Antibody mutations against D-dopachrome decarboxylase

The target is D-dopachrome decarboxylase from lampreys (Petromyzontidae): MPFIEIATNLKPETFTESLLKKFAAEAAVALSKPPERINIAVHAGQLLYQALSSAPCVHVKVSAIAVVGSAEQNREHSARLTDFLSTELGLPKDRILLTFHPLESWQVGKMGTVMTFL

The starting antibody Fv, with heavy (HC) and light (LC) chains each numbered sequentially: VH: QVQLQESGPGLVKPSETLSVTCTVSGGSSSNSIIEDGWIRQPPGKGLEWIGSIYSGVVTEYNPSLKSRVTISVDTSKNQFSLKLSSVTAADTAVYYCAREEWPVPTAPSSGQDELKGHWGQGTLVTVSS VL: DIQMTQSPSTLSASVGDSVTITCRASQSVRFKLAWYQQKPGKAPKLLIYKAKFLYSGVPSRFSGSGSGTEFTLTISSLQPDDFATYYCQQSDPDQETFGQGTKLEIK

A model of the two together, with the target as the first chain:
């Protein structure tokens, strides 16, 4: 049950349903999860400051059970997701930052319970 | 080297379903962003995008054809297929399959992304009584 | 739906000339524009992607520019092999649209 949060100073109109579907597909490939289990939230139009600049940028938080726990895994995730976002949004790769947050099953709530019991 | 080849019946009767299959062969990169698509060209006319499937999952169709078109993937055979229902003479065209491949770098890079584009040779499908 | 309009529809030129073909989108397609060359009986060949990047193996006399709604393909020092039909194609946001084509003919 991956959760992907995007914070960006790009306009909300940039994040069409088509773009989100494609991003979910790429995230599914990267994380080895079904695309329907990818959850995306976009916080567009935000005040962001990166490397002493307010130029267009994207900050991505990837939280998932079991698949973001090592440098080697996250290096591959970062490469695929950065390439997608750079290509689709027209951003330089150094304007795209990601963080990876391993979760345990007991930290993910669903259906009034936690993933441990589902 | 990736190669694409269209196959299917060259003649289809009006009101029936047109079906074309694209077989992908050669060494595909294991770490690429892939978009597969269908484009057609009526004799003597311009190019018309029919639809695409992104990463084998996300389909998008030309709005003018959407009610009649289905694109599917058979990964076990390295194939993707087009079905166009309820055809008329206006659907007579050369049908092309195409693949866009965006290799994902394995090392840090500030360089430009490298696109690899591939087209089949095209296959003429005639809709005639 | 996004409409792509190419101009001119037909262009006559001589070997050695420089020509410009334009492509206008009915709404912004940002940088998501490609240029293709097609000769009779052949599949289209990619020339330019992302509005300005030269595809591998394409001669440097081809160049692309523009963003948003207006794009140009420039062919400098025309060679005999360059007389063909040219198409622009947009892929933003959720559909792909080809221009109607520009036929480049020998004068």
């Amino acid at each position: 049950m991956p959760f992907i949060e995007i914070a960006t100073n790009l306009k909300p109109e940039t994040f069409t349903e088509s773009l989100l579907k494609k991003f979910a597909a790429e995230a599914a490939v990267a994380l080895s999860k079904p695309p329907e289990r990818i959850n995306i939230a976009v916080h567009a139009g935000q005040l962001l400051y990166q490397a002493l600049s307010s130029a267009p940028c994207v900050h991505v938080k990837v939280s998932a059970i079991a698949v973001v726990g090592s440098a080697e895994q996250n290096r591959e995730h970062s490469a695929r997701l950065t390439d997608f976002l750079s290509t689709e949004l027209g951003l330089p790769k150094d304007r795209i930052l990601l963080t990876f947050h391993p979760l345990e099953s007991w930290q993910v709530g669903k259906m009034g319970t936690v993933m441990t019991f589902l | 080297q990736v190669q694409l080849q269209e196959s299917g019946p060259g003649l289809v009767k009006p009101s029936e379903t047109l079906s074309v299959t694209c077989t992908v062969s050669g060494g595909s990169s294991s770490n690429s962003i892939i978009e597969d698509g269908w484009i057609r060209q009526p004799p003597g006319k311009g190019l018309e995008w029919i639809g695409s499937i992104y990463s084998g999952v996300v389909t998008e169709y030309n709005p003018s054809l959407k009610s009649r078109v289905t694109i599917s993937v058979d990964t076990s055979k390295n194939q993707f297929s087009l079905k166009l229902s309820s055809v008329t003479a206006a659907d007579t065209a050369v049908y092309y399959c195409a693949r866009e491949e965006w290799p994902v770098p394995t090392a840090p890079s500030s360089g430009q992304d490298e696109l690899k584009g591939h087209w089949g040779q095209g296959t003429l499908v005639t809709v005639s009584s | 739906d996004i409409q792509m309009t190419q101009s001119p529809s037909t262009l006559s030129a001589s070997v050695g000339d420089s020509v410009t073909i334009t492509c206008r989108a009915s709404q912004s397609v940002r940088f998501k524009l490609a240029w293709y060359q097609q000769k009779p009986g052949k599949a289209p060949k990619l020339l330019i992607y992302k509005a300005k990047f030269l595809y591998s193996g394409v001669p440097s006399r081809f160049s692309g520019s523009g963003s948003g709604t207006e794009f140009t393909l420039t062919i400098s020092s025309l060679q005999p092999d360059d007389f063909a039909t040219y198409y622009c194609q947009q892929s933003d946001p959720d559909q792909e649209t080809f221009g109607q084509g520009t036929k480049l003919e020998i004068k």

All structures and binding effects here are computed predictions, and however plausible, none has been measured.

Were the binder to carry HC S32T, how would it fare against the starting design, the initial baseline?

Prediction: Likely worse. HC S32, in CDR-H1, makes a backbone hydrogen bond to target R80, whereas threonine only grazes it. HC E60 also loses its salt bridge to target K22, and HC D113 its hydrogen bond to target T87. The added methyl may shift the fit slightly.

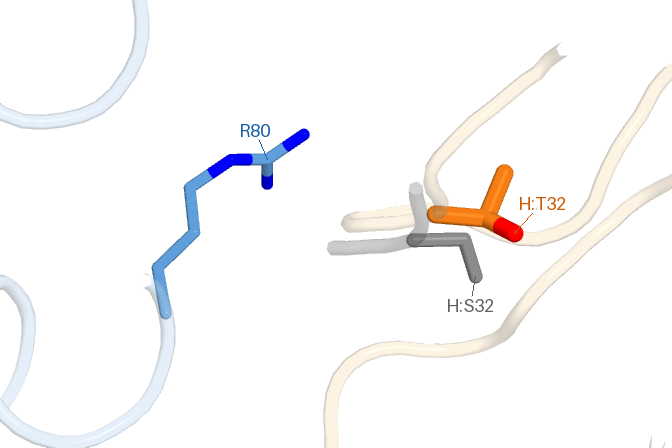
HC S32T near target R80, with the old side chain in gray, the new one in orange and the target in blue. Only one of the repeated predictions is pictured each time, with dashes for its possible hydrogen bonds; the text follows the consensus of the predictions, so the two can differ.

What is the expected outcome of combining HC I33F, Y54S and D113N with LC K32R?

Prediction: Likely greatly impaired, with no reliable bound arrangement. In the baseline, HC I33 and Y54 both rest against target E26 and F84, HC D113 forms a salt bridge with target K93, and LC K32 forms one with target E88. With all four changed, no single mutation can be blamed.

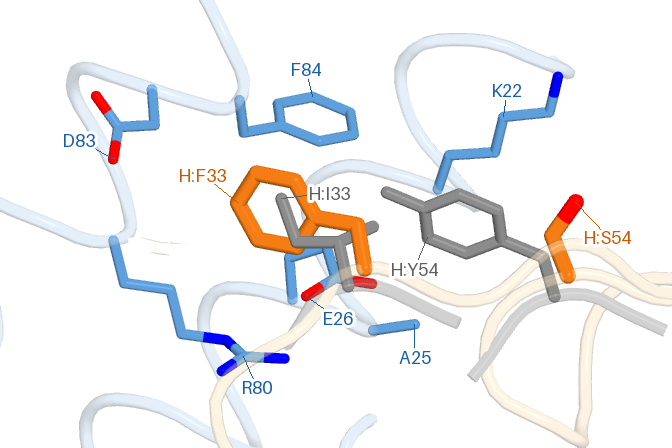
HC I33F and Y54S with target K22, E26 and F84.

Would HC Y54R be a step backward?

Prediction: Yes, binding likely worsens sharply, and the model cannot place the antibody with confidence. This CDR-H2 tyrosine lies against target K22, E26 and F84 and hydrogen-bonds to E26. Arginine could pair with the glutamate, but it probably cannot replace the ring's packing and would bring positive charge near K22.

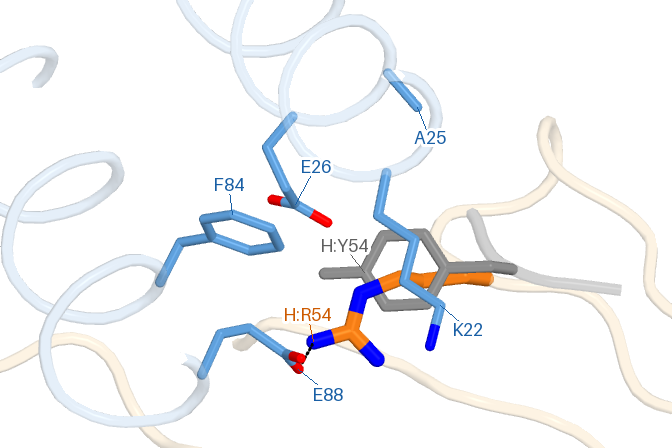
HC Y54R among target K22, A25, E26, F84 and E88.

How would the binder fare with HC L115G?

Prediction: Likely far worse, again without a dependable pose. HC L115 makes no lasting contact with the target, so contacts do not explain this. The leucine may support the shape of CDR-H3, which a flexible glycine could loosen.

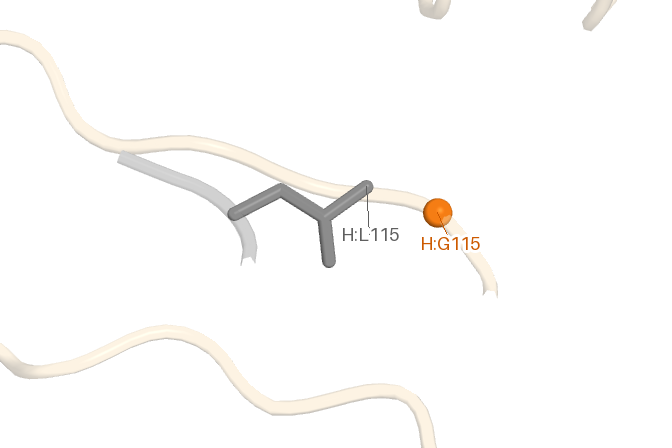
HC L115G overlaid on the baseline's pose, with no target residue close enough to draw.

What binding outcome is expected from HC I33R?

Prediction: Likely greatly improved. Isoleucine at this CDR-H1 position packs against target E26 and F84. Arginine keeps both contacts and adds packing and a salt bridge with target D83, plus a hydrogen bond to T87. Its long stem and charged tip appear to suit a hydrophobic spot ringed by acids.

Elsewhere, HC E35 replaces HC E60 as the salt-bridge partner of target K22, and HC P105 settles against target D83. The hydrogen bonds from HC S32 to target R80 and from HC S55 to target E26 disappear. This candidate becomes the baseline.

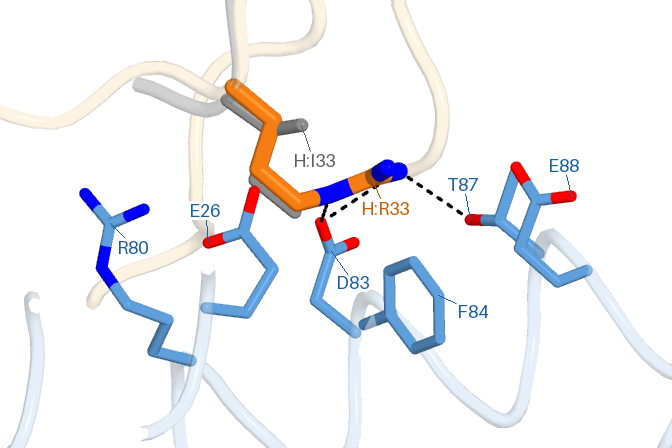
HC I33R with target E26, D83, F84 and T87.

Would HC N31Y, R33S, S55R and E60R together set the binder back?

Prediction: Yes, binding likely worsens greatly. HC S33 hydrogen-bonds to target E26 but gives up the arginine's contacts with D83, F84 and T87. HC R55 gains a salt bridge to target E26 yet sits near the like-charged R80, and HC R60 trades a hydrogen bond to target S18 for similar proximity to K22. HC Y31 still bonds to target R80, through a backbone hydrogen bond. Lost contacts and repulsion may both contribute.

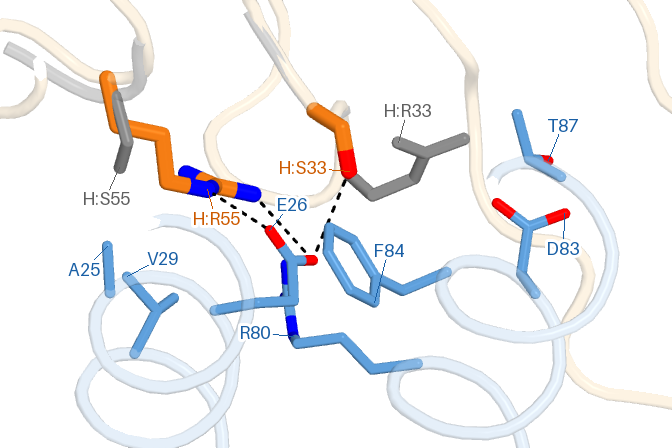
HC R33S and S55R near target E26, V29, R80 and D83.

Were the binder to carry HC W102Y, how would it compare with the baseline?

Prediction: Likely on par, so the baseline stays. Both rings pack against target T87 from CDR-H3, suggesting that the smaller aromatic covers this spot adequately.

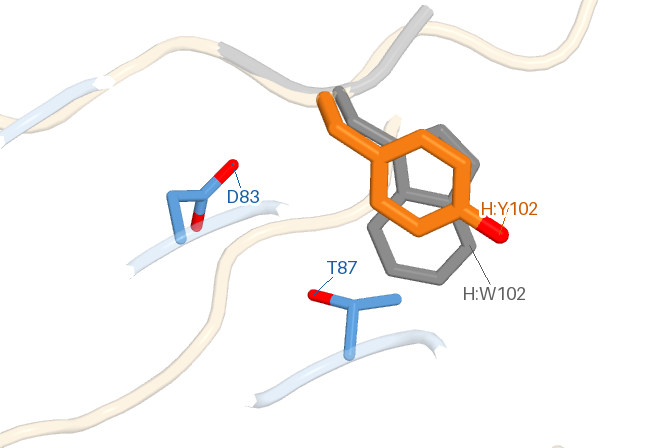
HC W102Y beside target D83 and T87.

What is expected of HC S32T, V104I and S109K together with LC D94S?

Prediction: Likely comparable, and none is kept. HC I104 packs against target A79 and R80 as valine does, while HC position 109 stays out of steady contact. LC S94 gives up the aspartate's hydrogen bond to target S18. HC S32T may matter less now because this baseline already lacks that position's backbone bond to target R80.

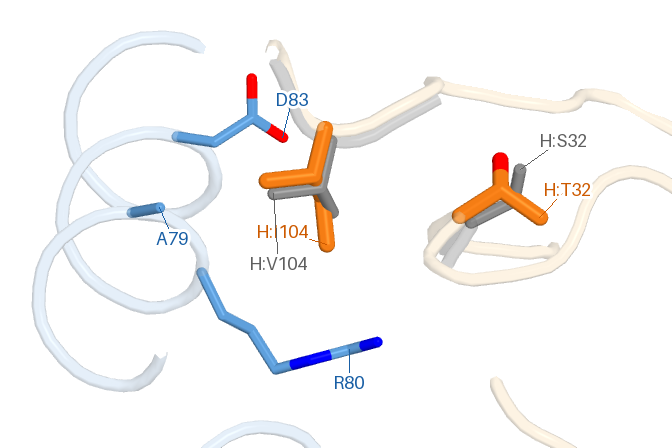
HC V104I and S32T near target A79, R80 and D83.

Would HC N31I, R33M and Y54N with LC D94P be a step backward?

Prediction: Yes, likely a large one, and no credible complex emerges. The mutations remove the charge that pairs HC R33 with target D83, the HC Y54 ring, and the polar side chains at HC N31 and LC D94, which bond to target R80 and S18. Their separate costs are unknown.

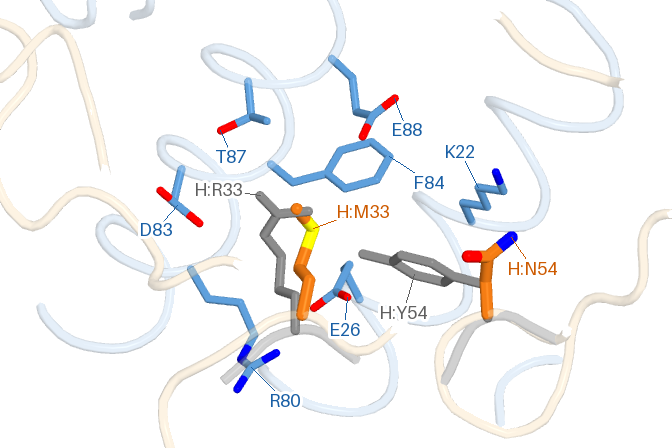
HC R33M and Y54N overlaid on the baseline's pose, near target K22, E26, D83 and F84.

How would the binder fare with HC R33N alone?

Prediction: Likely far worse. Asparagine still packs against target E26 and hydrogen-bonds to R80 and D83, but the salt bridge, the F84 packing and the T87 bond are gone. Polarity alone seems insufficient here without arginine's reach and charge.

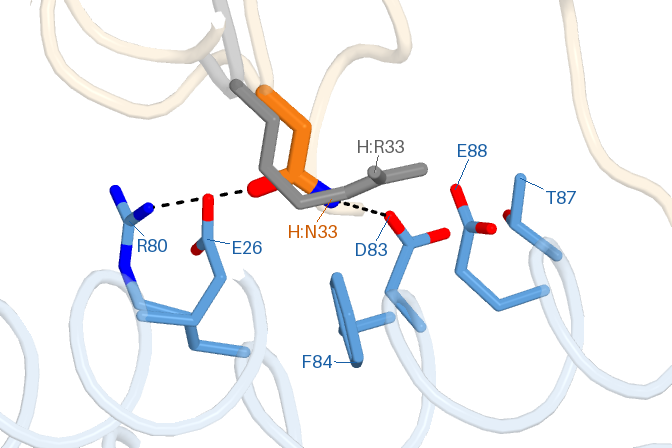
HC R33N with target E26, R80, D83, F84 and T87.

What outcome is expected from LC D94S alone?

Prediction: Likely comparable, leaving the baseline unchanged. The CDR-L3 aspartate hydrogen-bonds to target S18, which serine only brushes. That bond apparently contributes little, perhaps because water can replace it.

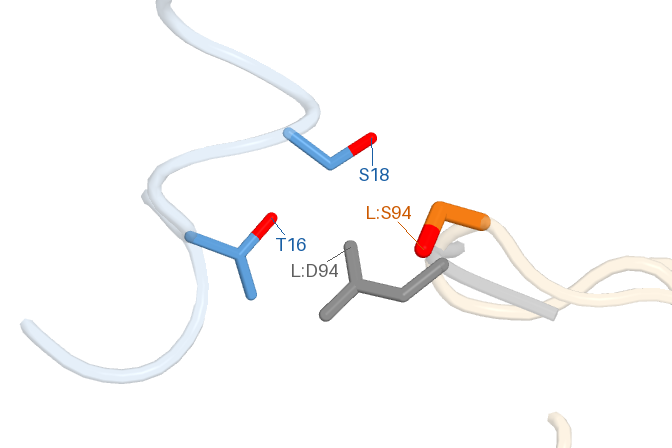
LC D94S near target T16 and S18.

Would HC E114L set the binder back?

Prediction: No, likely more like standing still, and it is not kept. Neither glutamate nor leucine at this CDR-H3 position holds a contact with the target, which probably explains the indifference to charge.

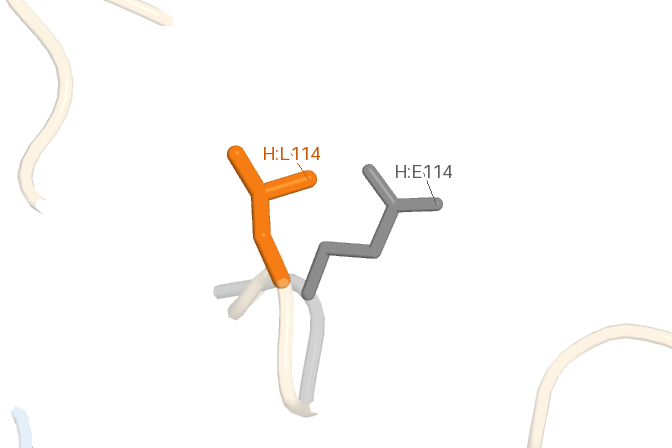
HC E114L, with no target residue near enough to draw.

Were the binder to carry HC S55Q, W102Y and V104I with LC E96W, how would it fare?

Prediction: Likely better. In CDR-H2, HC S55 only skims target A25 and V29, whereas the longer glutamine packs against E26 and hydrogen-bonds to it. HC Y102 and I104 preserve the packing on target T87, A79 and R80, and LC position 96 has no steady contact before or after. The glutamine's contacts offer a plausible explanation, but no candidate isolates it. All four mutations enter the baseline.

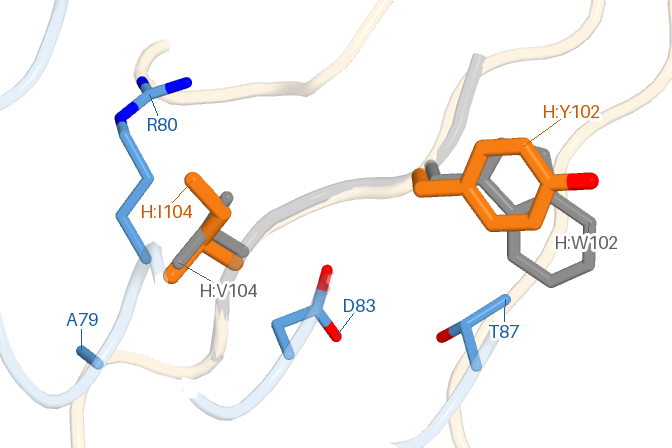
HC V104I and W102Y with target A79, R80, D83 and T87.

What is the expected outcome of HC N31L, R33S and P105V with LC D94I?

Prediction: Likely greatly impaired. HC S33 again offers only a hydrogen bond to target E26, and HC L31 loses the bond to target R80. HC V105 swaps packing on target D83 for a backbone hydrogen bond, while LC I94 keeps packing on target S18 but loses the bonds to T16 and S18. HC Q55, E60 and D113 lose hydrogen bonds too. Removing HC R33 probably contributes, given its earlier lone replacement, though the effects are not separated.

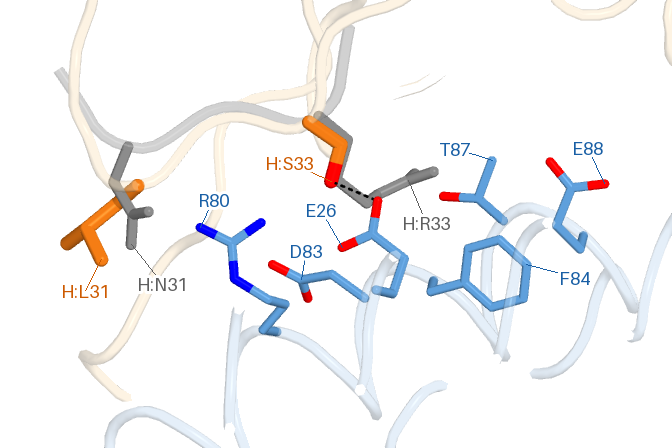
HC R33S and N31L near target E26, R80, D83 and F84.

The best design carries HC I33R, S55Q, W102Y and V104I with LC E96W, and is predicted to bind far better than the start: VH: QVQLQESGPGLVKPSETLSVTCTVSGGSSSNSRIEDGWIRQPPGKGLEWIGSIYQGVVTEYNPSLKSRVTISVDTSKNQFSLKLSSVTAADTAVYYCAREEYPIPTAPSSGQDELKGHWGQGTLVTVSS VL: DIQMTQSPSTLSASVGDSVTITCRASQSVRFKLAWYQQKPGKAPKLLIYKAKFLYSGVPSRFSGSGSGTEFTLTISSLQPDDFATYYCQQSDPDQWTFGQGTKLEIK

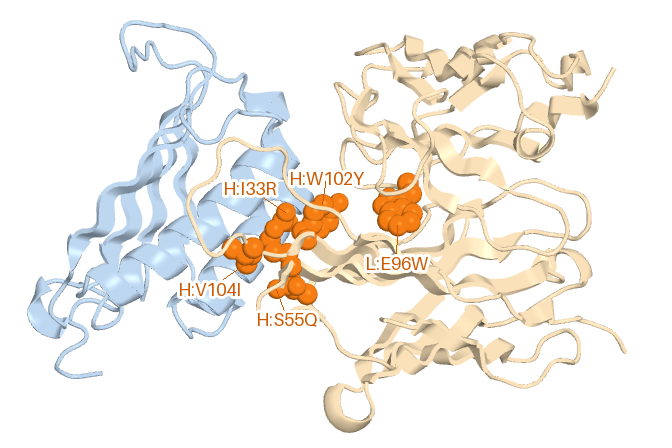
The final complex, with the target in pale blue, the binder in pale orange and the side chains that differ from the start as orange spheres.

The predictions favor a binder anchored on the target's helical face around K22, E26, D83, F84 and T87. HC position 33 wants a long, positive side chain that packs on target F84 and reaches D83, and HC position 54 wants its tyrosine, packing and hydrogen-bonding at target E26. Glutamine at HC 55 fits beside it, either tryptophan or tyrosine serves at HC 102, and valine or isoleucine at HC 104. The modelled interface also pairs HC E35 with target K22, HC D113 with target K93 and LC K32 with target E88, although none is tested alone.

HC 114 and LC 94 appear more forgiving. The predictions argue against shortening or neutralizing HC R33, replacing HC Y54, or putting glycine at HC 115, and more tentatively against placing positive charges beside target K22 and R80.